Researcher: What surface does this nanobody cover on its target, a tail assembly chaperone?

The target sequence is MTNILTFDDLMAEVEETYKAIPFQGPTGEVFNLRALVLLPRHERKAILDAVKIVNDGESDADSQEDAIDAVLLAVADNANGFSAVLDALPLAAKAKLIKAWSEATQAPEA

The starting nanobody is QVQLVESGGGLVQAGGSLRLSCAASGINFQFAIMAWYRQDPGKQRALVARITTLDRTEYDDSVKGRFTISRDNAKNTVHLQMNSLKPEDTAVYYCNAYFSLLNVNYWGQGTQVTVSS

Backbone model:
């Protein structure tokens, strides 16, 4: 038993608590969509602007889709590969994916 | 500009029914977790029913089996069907929209429900 908290132990604990959601693309490759809380601060700040657009009821459909893409690309563990997956999805499917990801990774705890 | 407007409250006898409605504007409704809360005098608002963006529902134990929450994303509305009403259901009921990725809540102004014995 140790009295010291190591970087690796801390990261292992938070990664187990905030598990990524696996998504299998059309070629069989699995992309892990990370919880927002595990992204570096700079990336979380950039995503916040996109999230505001997703939730804004007055944004047009192209802006909504761009914002959903930006969020999903930022949380995916292989953004270059995942970009091709997103290009193959219609907006309705992207909306369902971001809802499923959000509900599974962003607990609504007050 | 975000607005949540409740309707359908009123006075009803015990055992009766009411249907509460909440019309939302200024938000992207499909991405909001919608809920009904109640407030008793001198108390904090308490969750009555919640419906997620994937139509998963949660109810306070006291209303389970009597109340049904539903949403219509095409009309930007959420409803609470309140059946078998009891005097203890008397409260002000509030519509709530929650955006989990932003951790932002929006609230309506409330509608009074009064159940007489």
């Amino acid at each position: 038993m140790t009295n010291i908290l190591t970087f690796d132990d801390l990261m292992a604990e938070v990664e187990e608590t905030y598990k990524a959601i696996p998504f299998q693309g059309p070629t069989g490759e699995v992309f892990n969509l990370r919880a927002l809380v595990l992204l570096p601060r700079h990336e979380r700040k950039a995503i916040l602007d996109a999230v505001k657009i997703v939730n804004d009821g007055e944004s047009d459909a192209d802006s909504q889709e761009d914002a959903i893409d930006a969020v999903l690309l930022a949380v995916a563990d292989n953004a270059n590969g995942f970009s091709a997956v997103l290009d193959a999805l219609p907006l309705a499917a992207k909306a369902k994916l971001i809802k499923a990801w959000s509900e599974a990774t962003q607990a609504p705890e007050a | 500009q975000v607005q949540l407007v409740e309707s359908g409250g009123g006075l009803v006898q015990a055992g009766g029914s009411l249907r509460l409605s909440c019309a939302a504007s200024g938000i992207n409704f499909q991405f909001a977790i919608m809920a009904w809360y109640r407030q008793d005098p001198g108390k904090q608002r308490a969750l009555v029913a919640r419906i997620t963006t994937l139509d998963r529902t949660e109810y306070d134990d006291s209303v389970k089996g009597r109340f049904t929450i539903s949403r219509d994303n095409a009309k930007n509305t959420v409803h609470l069907q309140m059946n078998s009403l009891k005097p203890e259901d008397t409260a002000v009921y509030y519509c709530n929209a929650y955006f989990s990725l932003l951790n932002v809540n929006y609230w309506g102004q409330g509608t009074q429900v009064t159940v007489s014995s």

Modeller: Mainly two helical stretches and the loop after the second. Target V51, V54, A95, I98 and W101 offer hydrophobic surface, bordered by polar N55, K99, S102 and E103. All structures and effects come from a computer model's assessment of the interface, not from measurement. Nanobody numbering is sequential, and edits are always in the binder. Each candidate is compared with the reference, the best design so far.

Researcher: What happens with F31Y, I33L, S100Y and L101W?

Modeller: Computed binding goes down sharply, and the model cannot place the binder reliably. In the reference, binder F31 and L101 cover much of the hydrophobic surface, S100 hydrogen-bonds to target S102, and I33 grazes target P108. Three side chains grow, so crowding is plausible, but no single edit can be blamed.

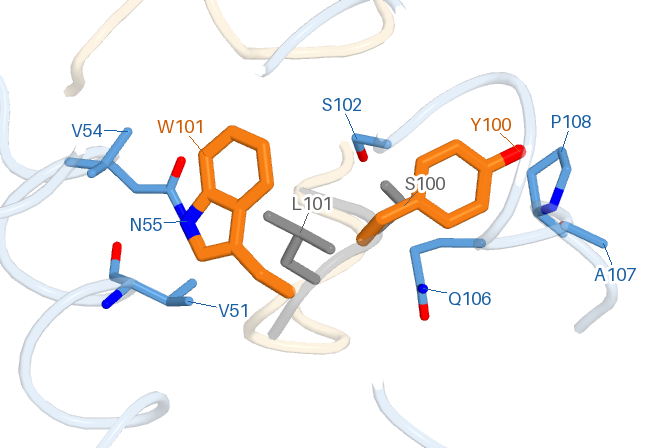
L101W and S100Y overlaid on the reference pose near target V51, S102 and Q106, with old side chains gray, new ones orange and target residues blue. The close-ups each come from a single predicted structure, whose polar contacts are dashed; the text goes by what most predictions agree on, which may be fewer bonds.

Researcher: And F31L alone, in CDR1?

Modeller: It is a far poorer predicted binder, with no dependable pose. The phenylalanine lies against target V54, A95, I98 and K99, bridging both helices. Leucine is hydrophobic too, but probably cannot fill the space like a broad, flat ring.

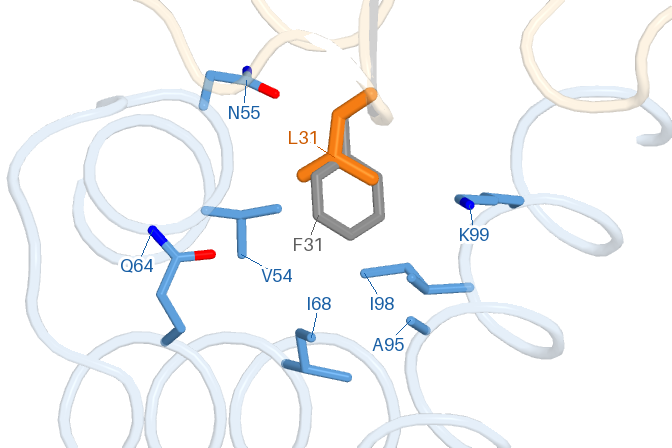
F31L overlaid on the reference pose near target V54, A95, I98 and K99.

Researcher: What about N28H, also in CDR1?

Modeller: Predicted binding is much weaker, and the pose becomes uncertain. Binder N28 hydrogen-bonds to target Q64 and the backbone of V54, while its own backbone pairs with that of target N55. A bulkier imidazole probably cannot reproduce the small amide's geometry.

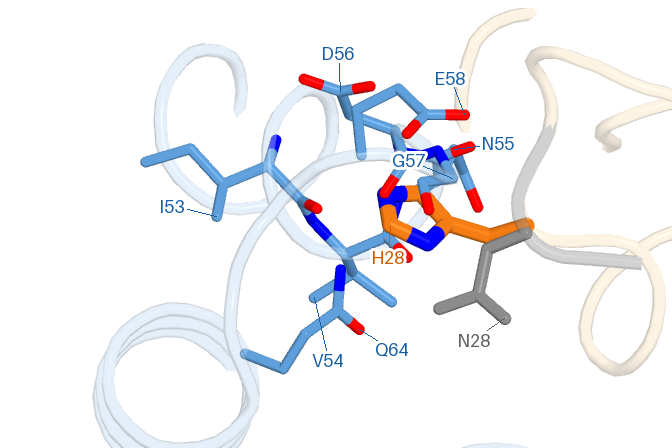
N28H overlaid on the reference pose near target V54, N55 and Q64.

Researcher: How does Q30D fare?

Modeller: It is expected to reduce affinity. Glutamine rests against target K99 and hydrogen-bonds to it, whereas aspartate hardly reaches it. A negative charge looks attractive beside lysine, but the shorter side chain apparently forfeits more than it offers.

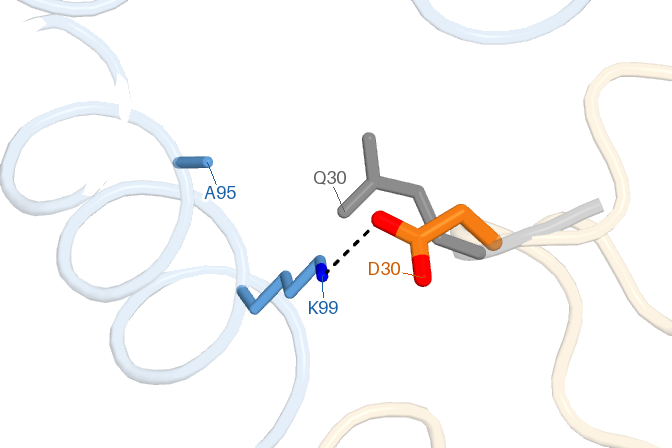
Q30D with target A95 and K99.

Researcher: Suppose F31L comes with Y98R, L101V and L102P in CDR3?

Modeller: Computed binding drops steeply, leaving no trustworthy pose. F31L is already damaging alone. The other edits replace binder Y98 against target P108 and both leucines against target V51, and proline constrains the backbone, but their individual costs are unknown.

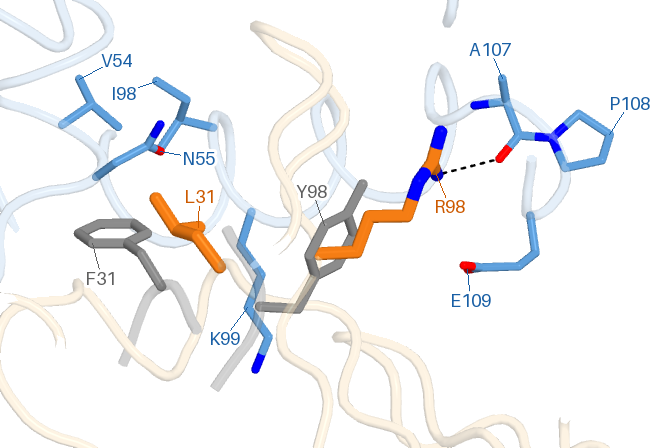
F31L and Y98R with target V54, I98, K99 and P108.

Researcher: What do Q30F and T52W do?

Modeller: They are expected to reduce affinity greatly, and no clear pose emerges. Binder Q30 and T52, the latter in CDR2, hydrogen-bond to target K99 and E103 respectively. Large aromatics may suit these charged neighbours poorly, though either edit could be responsible.

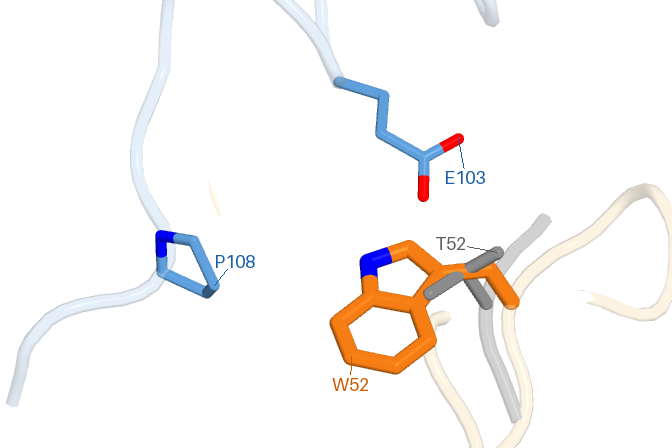
T52W overlaid on the reference pose near target E103 and P108.

Researcher: And F31I with F99Y?

Modeller: This candidate is a much poorer predicted binder, without a settled pose. Branched isoleucine replaces the ring between the helices, and binder F99 gains a hydroxyl near target N55. Given F31L, I suspect the lost ring, but the pair does not isolate it.

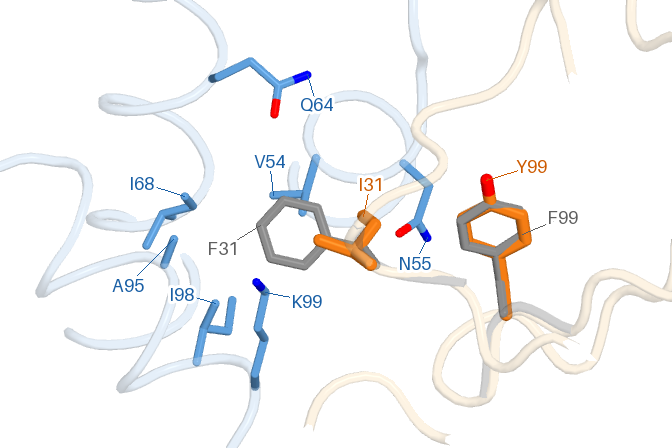
F31I and F99Y overlaid on the reference pose near target V54, N55 and I98.

Researcher: What about N103Q and N105E in CDR3?

Modeller: Predicted binding is stronger, and this becomes the reference. Neither position consistently touches the target before or after, so contacts do not explain the gain. An effect on the loop's shape or charge is possible.

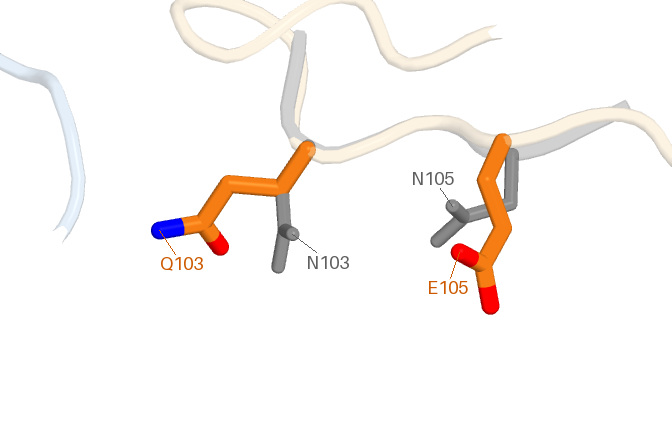
N103Q and N105E, with no target residue close enough to be drawn.

Researcher: How do R56K, F99D, L101T and L102W fare on that reference?

Modeller: Computed binding goes down heavily, with the binder's placement unresolved. Binder R56 forms a salt bridge with target E103, which lysine might preserve. However, two hydrophobic CDR3 residues turn polar, and tryptophan may crowd L102's place against target L48, V51 and K52. Their effects cannot be separated.

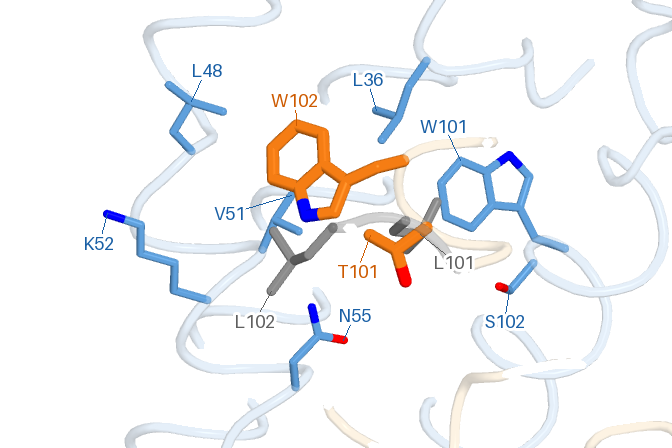
L101T and L102W with target L48, V51, K52 and W101.

Researcher: What does S100A do by itself?

Modeller: Predicted binding is far weaker. Alanine touches target Q106 but lacks the hydroxyl that bonds to target S102, and binder L101 also loses contact with that serine. In this setting, those losses seem to outweigh new hydrogen bonds from binder T53 to target E103.

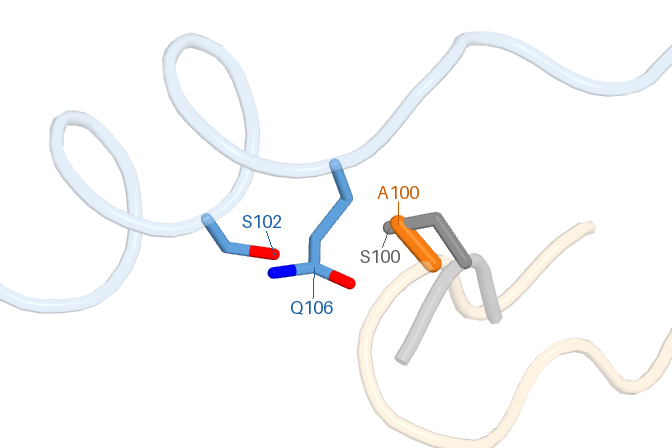
S100A with target S102 and Q106.

Researcher: And I27T with L102I?

Modeller: The pair is expected to reduce affinity. Position 27 only brushes the target either way. Isoleucine at 102 contacts target N55 instead of L48, V51 and K52, while binder F31 loses target A95 and binder T52 loses target E103. Poorer hydrophobic coverage may contribute, though neither edit is isolated.

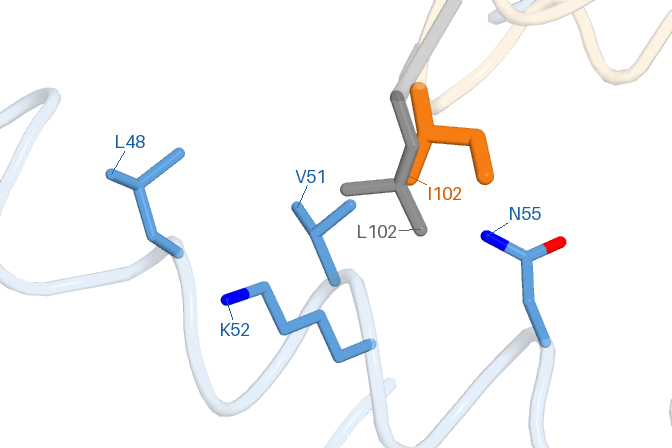
L102I with target L48, V51, K52 and N55.

Researcher: What about S100R?

Modeller: Computed binding goes down a long way, and the model finds no convincing pose. Serine fits close against target S102, where a long, charged arginine probably lacks room.

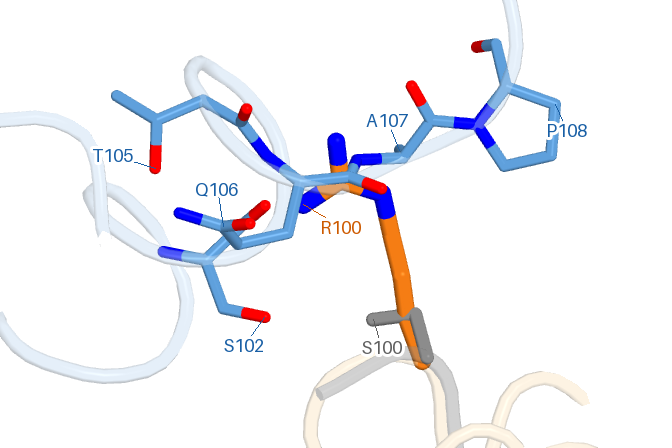
S100R overlaid on the reference pose near target S102, Q106 and P108.

Researcher: How about F31R and L54Q?

Modeller: The result is a far poorer predicted binder whose position is uncertain. Arginine brings charge to the hydrophobic site between the helices. Glutamine makes binder position 54 polar where leucine lies along target K99, A100 and E103. Either could be costly.

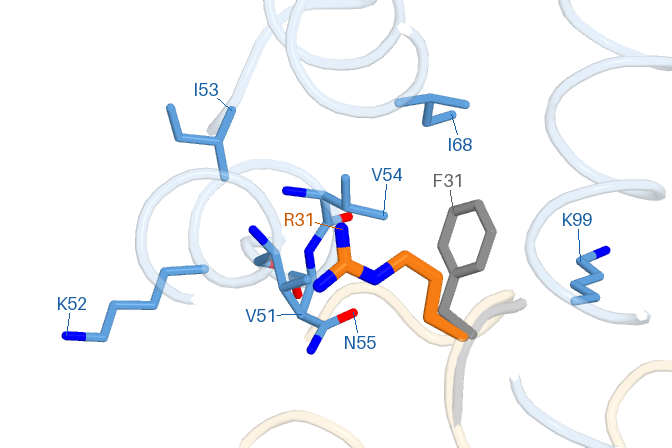
F31R overlaid on the reference pose near target V54, I68 and K99.

Researcher: What happens with G26N in CDR1?

Modeller: It is expected to reduce affinity substantially. Glycine skims target D56 and G57, and asparagine merely skims target E58. Farther away, binder F31, R56 and L101 lose some contact with the target. Perhaps the loop needs glycine's backbone freedom, since the local contacts explain little.

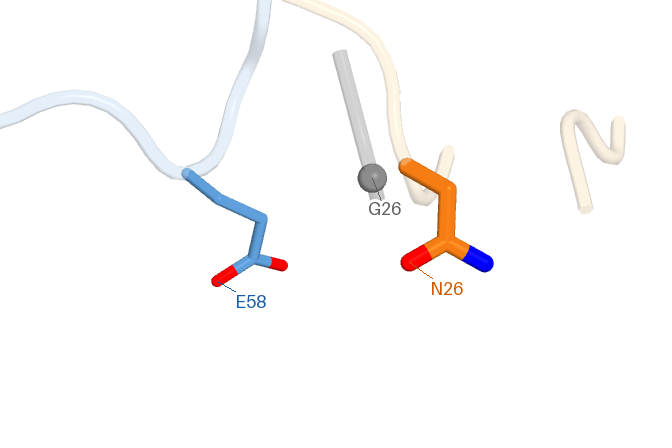
G26N with target E58.

Researcher: And I27K, N28T, F31Y and L101D?

Modeller: Predicted binding is much weaker, and the binder adopts a different pose. Binder T28 keeps none of asparagine's hydrogen bonds, and Y31 shifts to target L48 and K52. Binder K27 bonds to target Q106, and D101 to target N55 and S102. These new polar contacts apparently cannot replace the original fit.

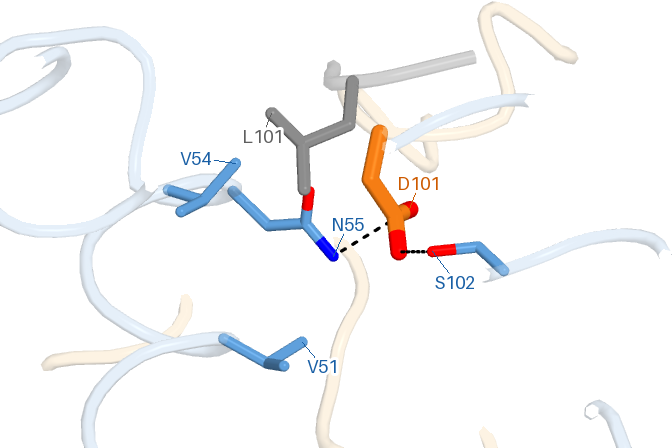
L101D with target V51, V54, N55 and S102, with the old binder overlaid on the new pose.

Researcher: What do G26S, T53I, L54H and F99A give?

Modeller: Computed binding falls sharply, with no reliable pose. The edits replace the glycine, alter both CDR2 residues lying against target K99, and remove the ring beside target N55. Any could contribute.

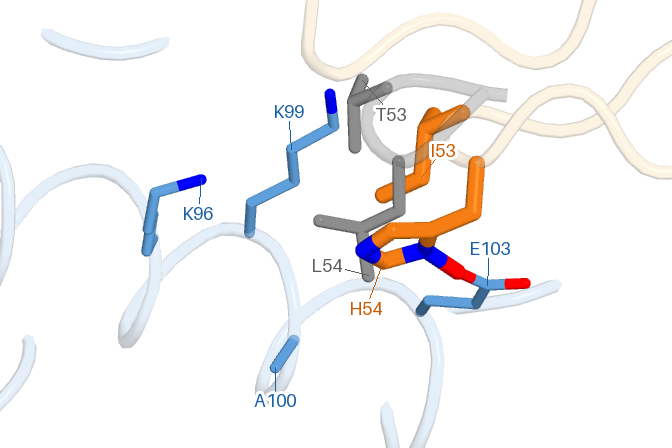
L54H and T53I with target K96, K99, A100 and E103.

Researcher: What about A32H in CDR1?

Modeller: It is a better predicted binder and becomes the reference. Alanine makes no lasting contact, whereas histidine reaches target N55 and hydrogen-bonds to it. Binder Y106 also bonds to that asparagine, and binder F99 gains target V51 and V54, although binder L101 loses target V51 and S102. Histidine seems to supply a polar partner from a previously unused position.

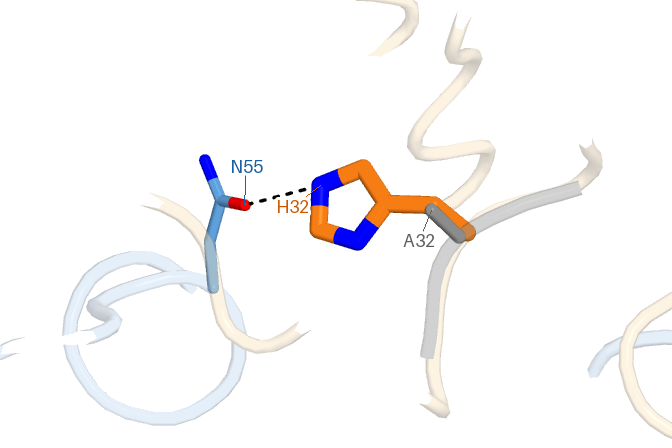
A32H with target N55.

Researcher: And T53S, R56S, S100A and E105H?

Modeller: Computed binding goes up, making this the reference. Binder S53 stays against target K99 and adds hydrogen bonds to target E103, which loses its salt bridge with binder R56 and its bond to binder T52. Binder A100 nestles against target S102 and E103, its backbone bonding to target Q106, while H105 only grazes target P108. No edit earns individual credit, but S100A is harmful alone on the earlier reference, so its effect appears to depend on its surroundings.

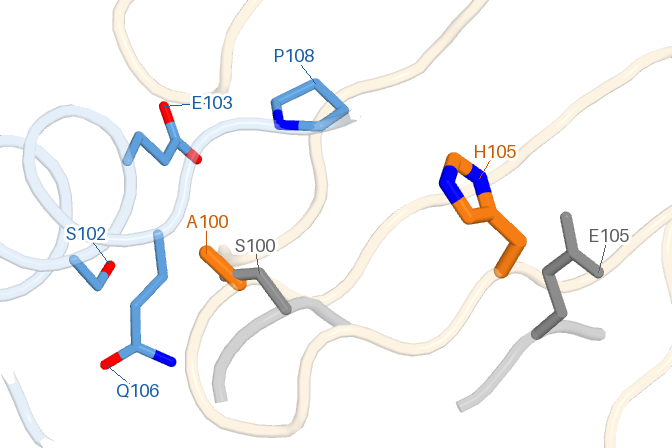
S100A and E105H with target S102, E103, Q106 and P108.

Researcher: Which design is best overall?

Modeller: That candidate, which carries A32H, T53S, R56S, S100A, N103Q and N105H relative to the start. Its predicted binding is far stronger than the original's, and its interface is modelled with confidence.

Its sequence is QVQLVESGGGLVQAGGSLRLSCAASGINFQFHIMAWYRQDPGKQRALVARITSLDSTEYDDSVKGRFTISRDNAKNTVHLQMNSLKPEDTAVYYCNAYFALLQVHYWGQGTQVTVSS

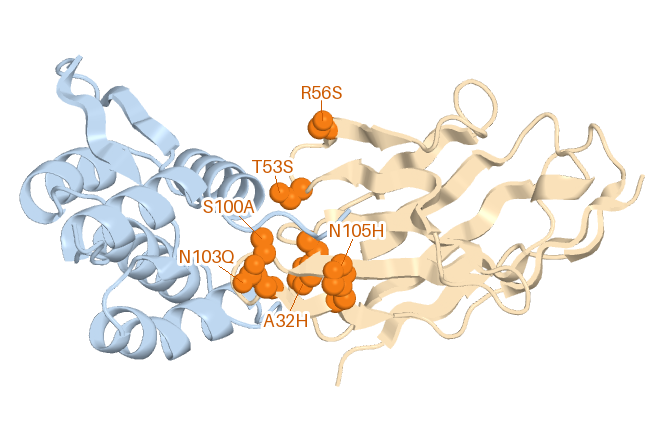
The whole final complex, with the target pale blue, the binder pale orange and side chains that differ from the start as orange spheres.

Researcher: So what does this target want from a binder?

Modeller: The predictions favor a hydrophobic centre with closely fitted polar edges. Phenylalanine at binder 31 bridges the helices, while binder F99, L101 and L102 cover the area around target V51, and Y98 meets target P108. Evidence for those CDR3 residues is less direct because they only change in combinations.

Around that centre, they favor binder N28 and H32 for hydrogen bonds near target N55, and Q30 to reach target K99. In the best design, binder L54 lies along that helix and S53 bonds to target E103, making the salt bridge dispensable. Glycine is favored at binder 26, and a small side chain at 100, serine or alanine depending on context. The predictions argue against replacing the ring at 31, enlarging 26, 28 or 100, or shortening 30 merely to add a complementary charge.